User: My target is a bacterial acyl carrier protein: MKNYICEIFAHNVGLSPSEIFENDLTLSEIIAHSDNLHNSIDLMEVFAKTANIIEKEYGVNVRLPAFSLDTPISKVLEVFLLETQKV

My starting binder is this nanobody: QVQLVESGGGLVQAGGSLRLSCAASGRTFSINLMAWFRQAPGKEREFVAAVDWDGSTKYADSVKGRFTISRDNAKNTVFLQMNSLKPEDTAVYYCAANEGWVSYSDPDFFDYWGQGTQVTVSS

A model of the two together, with the target as the first chain:
């Protein structure tokens, strides 16, 4: 599940998984490096779409909180994965 | 926990302007995303514009260049400046809000809604 989430997210932001996750980019850095994203609402939409795919495929309910743009991607994934484990 | 009240609707001639306001009250510090949706008679509710806490915005293609969304976080108020109005802009306009990260264009993901304000654009 985690690798699948990472691949969907990386594809939608137009960066390689290694650029994002090996460097543990912050959300602001992801926006800055991506040609597909212009602001935080674009990034929010990518995460919301990723969550919808996972909800439909795995039958889970993912409710993401708001994140500050200084948040590293590793923390966002941790929260995302915890949400997939709630009943 | 959050109440939204729209104002500023009315009747206007084509080419005119209106400014809508949406005042939020209650636990407003938890609101991240605010948006305007509209619903014309016999149609589904459709996305108009969104603004998040940091001031980033999105617009429906049909309103780009004519409408401007803005937000005053100190007053917990969002505005929709509507210029160059057309008869097809006639609808009930709804303010919506959500606390987390959601798809900005799907009304099903917004938890809080106002009562709506009527905008009528005559030809």

Where do they meet?

Expert: Every structure and binding effect here is computed, not measured. Numbering runs sequentially along each chain, without an antibody scheme. The binder's CDR2 sits against target N39 to D42. Its CDR3 covers a hydrophobic patch around target M44, F47, A66 and F67, and reaches the target's charged E45 and R63. Each mutant is compared with the reference, meaning the best design so far.

User: Binder D111, in CDR3, forms a salt bridge with target R63. Does D111M enhance binding?

Expert: No, it reduces predicted binding, and the mutant has no reliable pose. Methionine cannot pair with arginine's charge, which probably explains the loss.

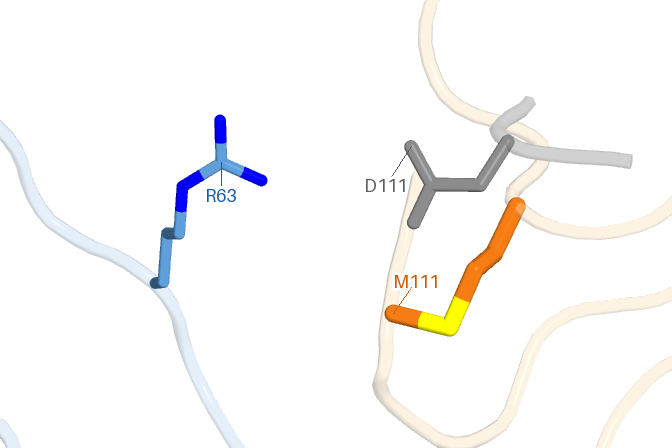
D111M beside target R63, with the old side chain gray, the new one orange and target residues blue. These views use one predicted model apiece and draw its polar contacts as dashes; the text follows the consensus of the predictions, so the two can differ.

User: Binder W101, in CDR3, touches target L27, L43, M44, F47, A66 and F67, and shares a backbone hydrogen bond with L64. Before I order W101F, does it hurt binding?

Expert: Yes, predicted binding suffers. The placement is uncertain, but the smaller ring may fill the patch less well.

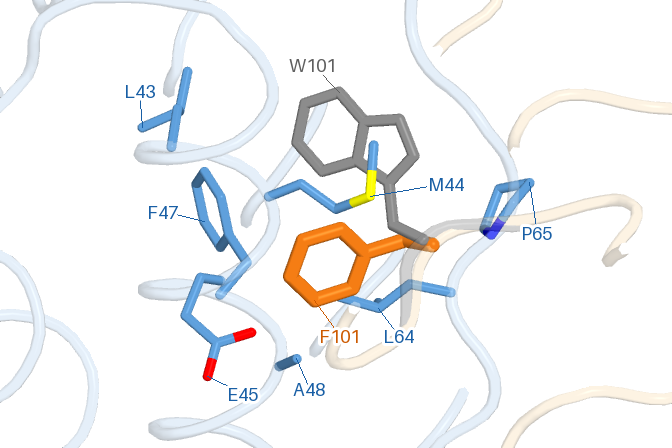
W101F overlaid on the reference pose, near target M44, F47 and L64.

User: Binder G100, in CDR3, grazes target L64, P65 and A66. Up, down or flat: how does G100I affect binding?

Expert: Down, in the prediction, with no trustworthy pose. A branched side chain may crowd the loop or restrict a shape that glycine allows.

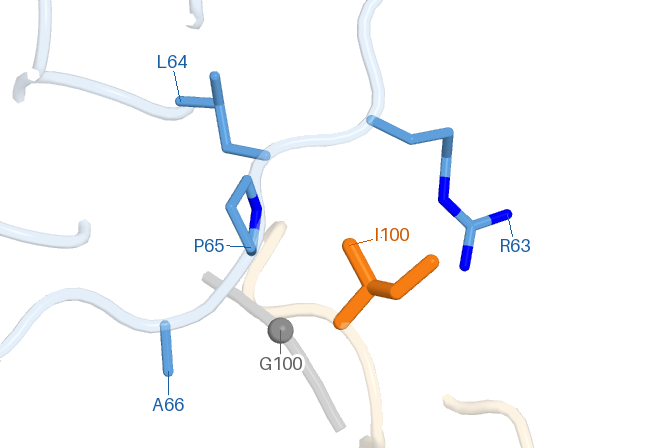
G100I overlaid on the reference pose, near target R63 to A66.

User: Binder D52, in CDR2, hydrogen-bonds to target S40 and rests against I41. Does D52I enhance binding?

Expert: Yes, it enhances predicted binding. Isoleucine gives up the hydrogen bond but nestles against target S40, I41 and M44, a largely nonpolar spot that likely suits it better than a charge. Binder L33 and Y104 also gain contact with target M44, and binder F109 with target N52. This mutant becomes the reference.

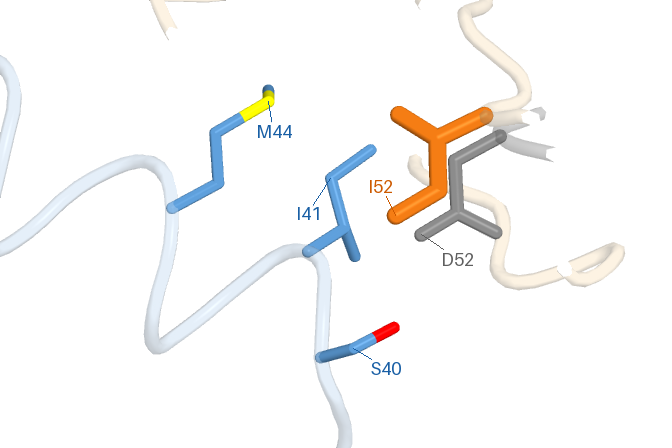
D52I beside target S40, I41 and M44.

User: Binder T57, in CDR2, brushes target N39 and I41, while binder V102, in CDR3, skims target M44, E45 and A48. Does T57M with V102L hurt binding?

Expert: Yes, predicted binding suffers badly, and no dependable pose emerges. Added bulk may be responsible, but neither change can be blamed alone.

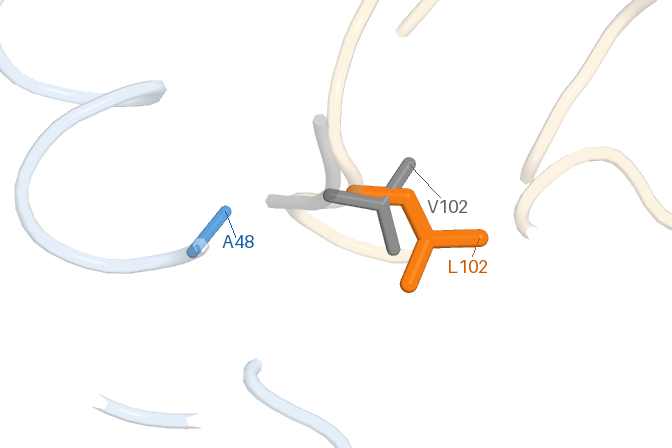
V102L overlaid on the reference pose, near target A48.

User: Binder K58, in CDR2, lies against target I41 and forms a salt bridge with D42. Is binding up, down or flat with K58L?

Expert: Sharply down, as modelled. The new contacts are uncertain, but leucine offers only nonpolar packing, so the charge pair probably matters.

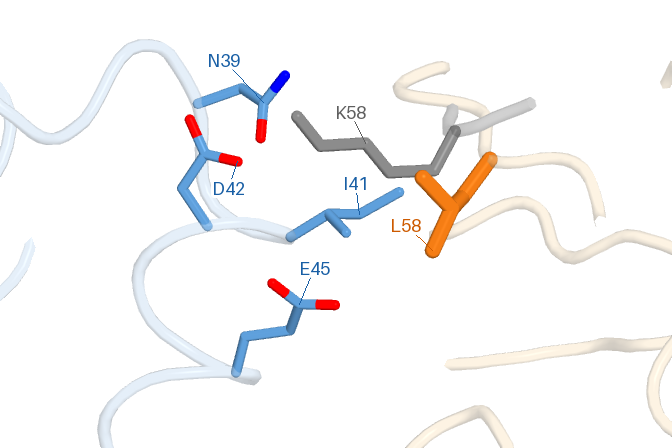
K58L beside target N39, I41, D42 and E45.

User: Binder W101 covers the hydrophobic patch. Binder Y104, also in CDR3, touches target I41, M44 and E45, and its backbone hydrogen-bonds to E45. Does W101F with Y104D enhance binding?

Expert: No, it greatly reduces predicted binding, leaving no credible pose. Both side chains shrink, and aspartate may repel target E45, but this pair does not separate their effects.

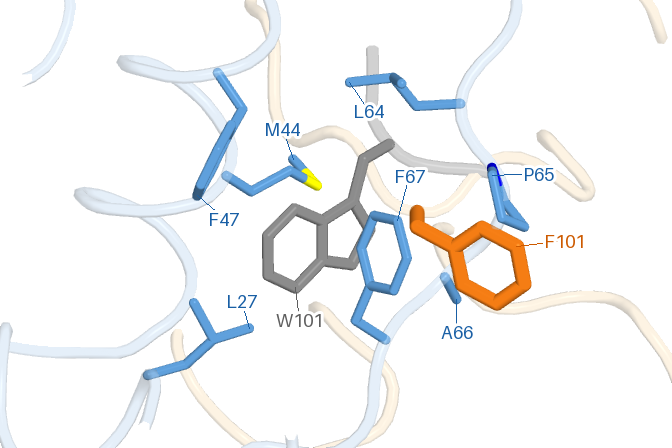
W101F from the double mutant, overlaid on the reference pose near target M44, F47 and F67.

User: With I52 in place, binder W101 still spans target L27 and the patch around F47. Does W101F alone hurt binding here?

Expert: Yes, predicted binding suffers greatly, again without a settled pose. This change is thus damaging even without Y104D, perhaps because phenylalanine loses reach and adds nothing in return.

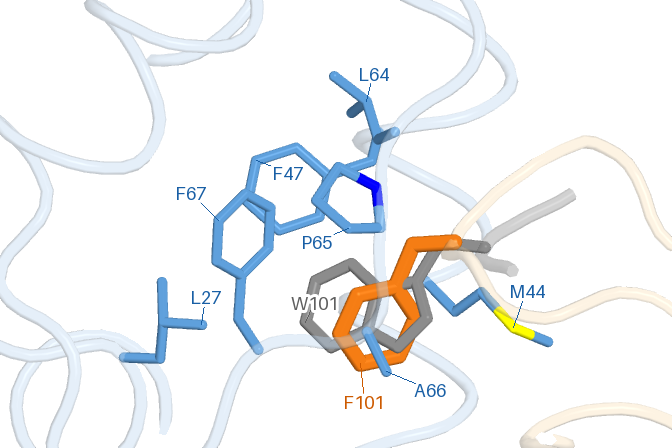
W101F beside target L27, M44, F47 and F67.

User: Binder T57 only grazes target N39 and I41, while binder W101 fills the patch. Up, down or flat for T57Q with W101Y?

Expert: Up, by prediction, so both changes join the reference. Binder Q57 stays as peripheral as threonine. Binder Y101 loses target L27 and L43 but keeps the other contacts and adds a hydrogen bond to the backbone of target F67. Binder F109 loses contact with target N52. The new bond plausibly compensates for the smaller ring, though the gain belongs to the pair.

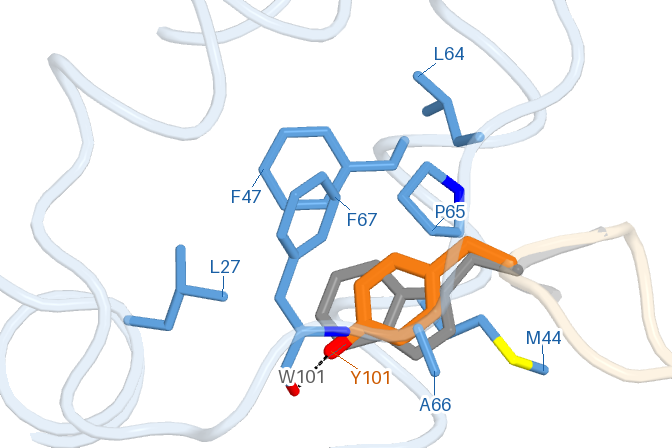
W101Y beside target M44, F47, L64 and F67.

User: Binder A50, in CDR2, scarcely reaches target I41. Does A50Q enhance binding?

Expert: No, it strongly reduces computed binding. Without a reliable pose, contacts cannot explain this, though a longer polar side chain may not fit.

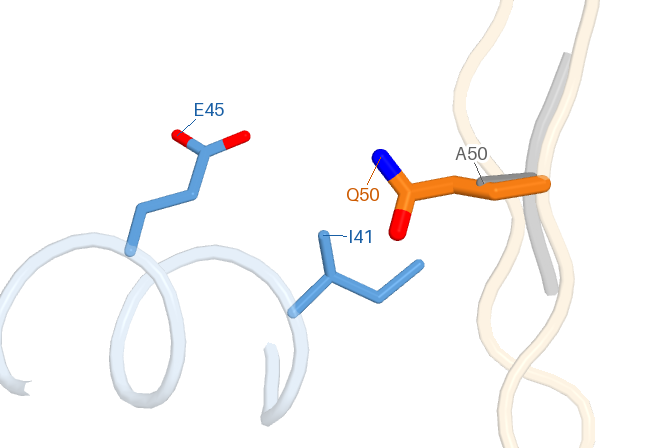
A50Q beside target I41 and E45.

User: Binder Y104 now leans on target I41 and E45, with its backbone bonded to E45. Before I order Y104S, does it hurt binding?

Expert: Yes, predicted binding suffers heavily. Serine keeps the backbone bond and adds its own hydrogen bond to target E45. Meanwhile, binder K58 leaves target I41 and D42 to pair with E45. The new polar contacts apparently cannot replace the ring's packing and the lysine's earlier arrangement.

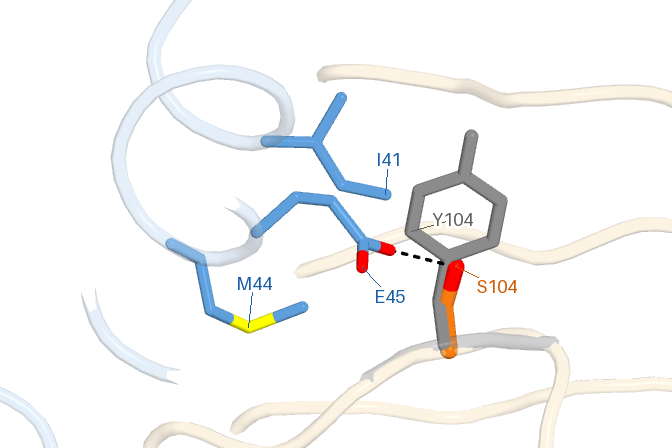
Y104S beside target I41, M44 and E45.

User: Binder F109, in CDR3, has no consistent target contact in the reference. Up, down or flat for F109R?

Expert: Up, as computed. Arginine hydrogen-bonds to target N52 and forms a salt bridge with E55. Its length and positive charge likely suit this polar stretch of helix. F109R is carried forward.

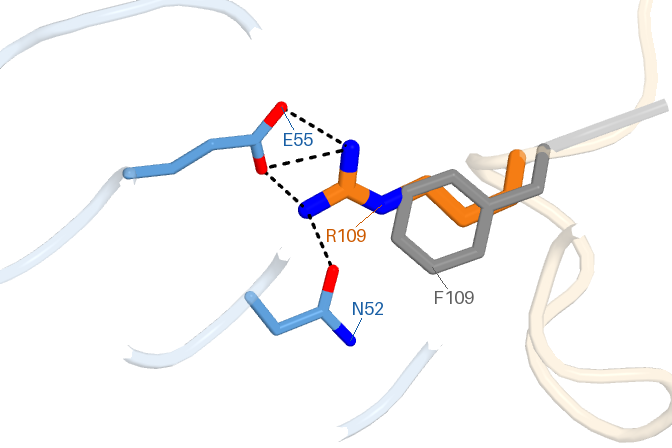
F109R beside target N52 and E55.

User: Binder G100 lightly touches target M44 and L64 to A66. Binder Y104 contacts target I41, M44 and E45, keeping its backbone bond. Does G100A with Y104K enhance binding?

Expert: No, predicted binding falls steeply, and the placement is unresolved. Losing either glycine's flexibility or the aromatic packing could contribute, but their shares are unknown.

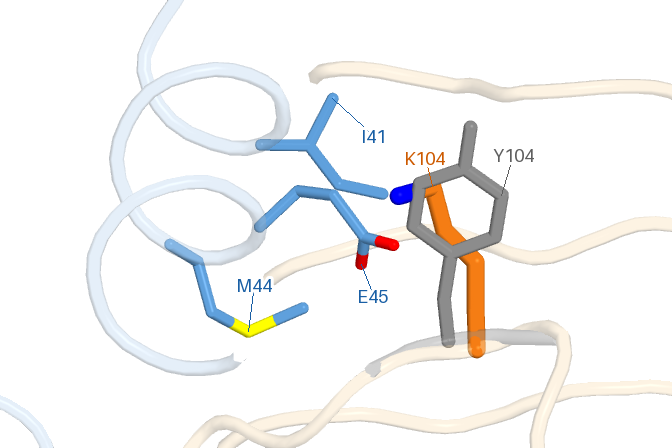
Y104K overlaid on the reference pose, near target I41, M44 and E45.

User: Binder Y101 sits against target M44, F47, A66 and F67, and hydrogen-bonds to the backbones of L64 and F67. Does Y101F hurt binding?

Expert: Yes, modelled binding suffers severely. Phenylalanine retains the packing and the bond to target L64, but loses the bond to F67. Only the hydroxyl is removed, which suggests that a ring of this size depends on that anchor.

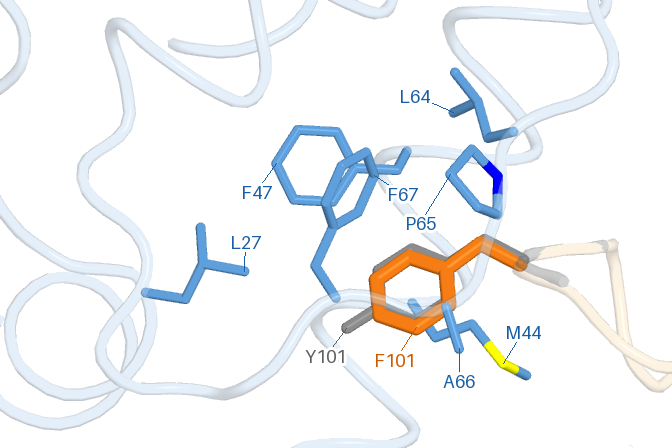
Y101F beside target M44, F47, L64 and F67.

User: Binder D111 still pairs with target R63. Up, down or flat for D111F?

Expert: Down, in the prediction. Phenylalanine rests against target R63, and binder Y101 gains packing with target L64, but the salt bridge is gone. As with methionine, a nonpolar side chain seems a poor substitute for the charge.

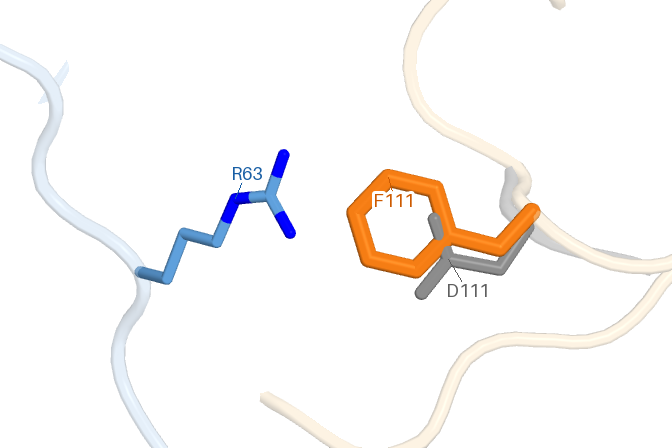
D111F beside target R63.

User: Binder Y101 holds the patch and bonds to target L64 and F67. Does Y101P enhance binding?

Expert: No, it greatly reduces predicted binding. Proline touches only target M44 and L64, and both hydrogen bonds disappear. It lacks an aromatic ring, a hydroxyl and a backbone NH, which likely accounts for the loss.

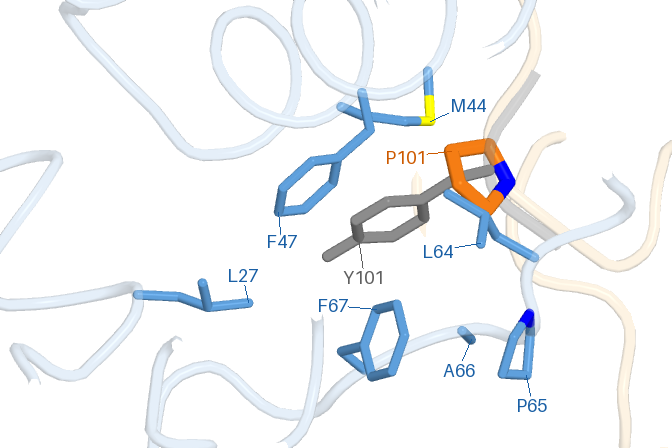
Y101P beside target M44, F47, L64 and F67.

User: Which design comes out best?

Expert: The one carrying D52I, T57Q, W101Y and F109R. It is predicted to bind far better than the start, with a confidently modelled interface: QVQLVESGGGLVQAGGSLRLSCAASGRTFSINLMAWFRQAPGKEREFVAAVIWDGSQKYADSVKGRFTISRDNAKNTVFLQMNSLKPEDTAVYYCAANEGYVSYSDPDRFDYWGQGTQVTVSS

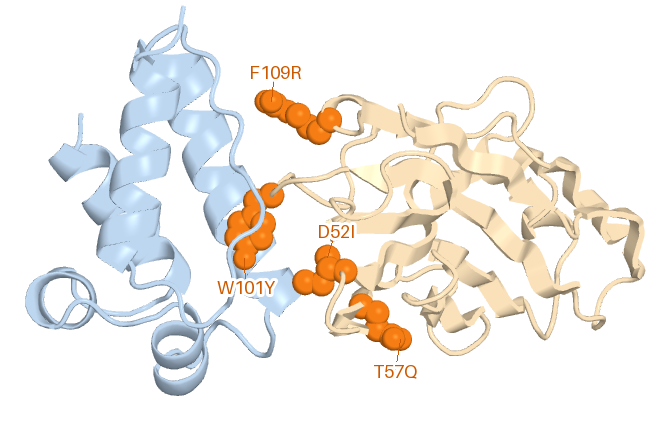
The final complex, with the target pale blue, the binder pale orange and side chains that differ from the start as orange spheres.

User: What does this target want from a binder?

Expert: The predictions favor a hydrophobic center ringed by matched charges. At binder position 101, they favor tyrosine, which covers target M44, F47, A66 and F67 while hydrogen-bonding to the backbone. Nonpolar isoleucine at binder 52 and aromatic tyrosine at 104 cover target I41 and M44.

Around that center, they favor positive side chains at binder 58 and 109, facing target D42 and E55, and a negative one at binder 111, facing target R63. Binder D54 and S56 hydrogen-bond to target S40, and binder S103 to target E45, though no mutant tests them. Binder Q57 has no demonstrated benefit of its own.

In the binder, the predictions disfavor phenylalanine or proline at 101, serine in place of the ring at 104, nonpolar replacements at 58 or 111, and added bulk such as glutamine at 50 or isoleucine at 100.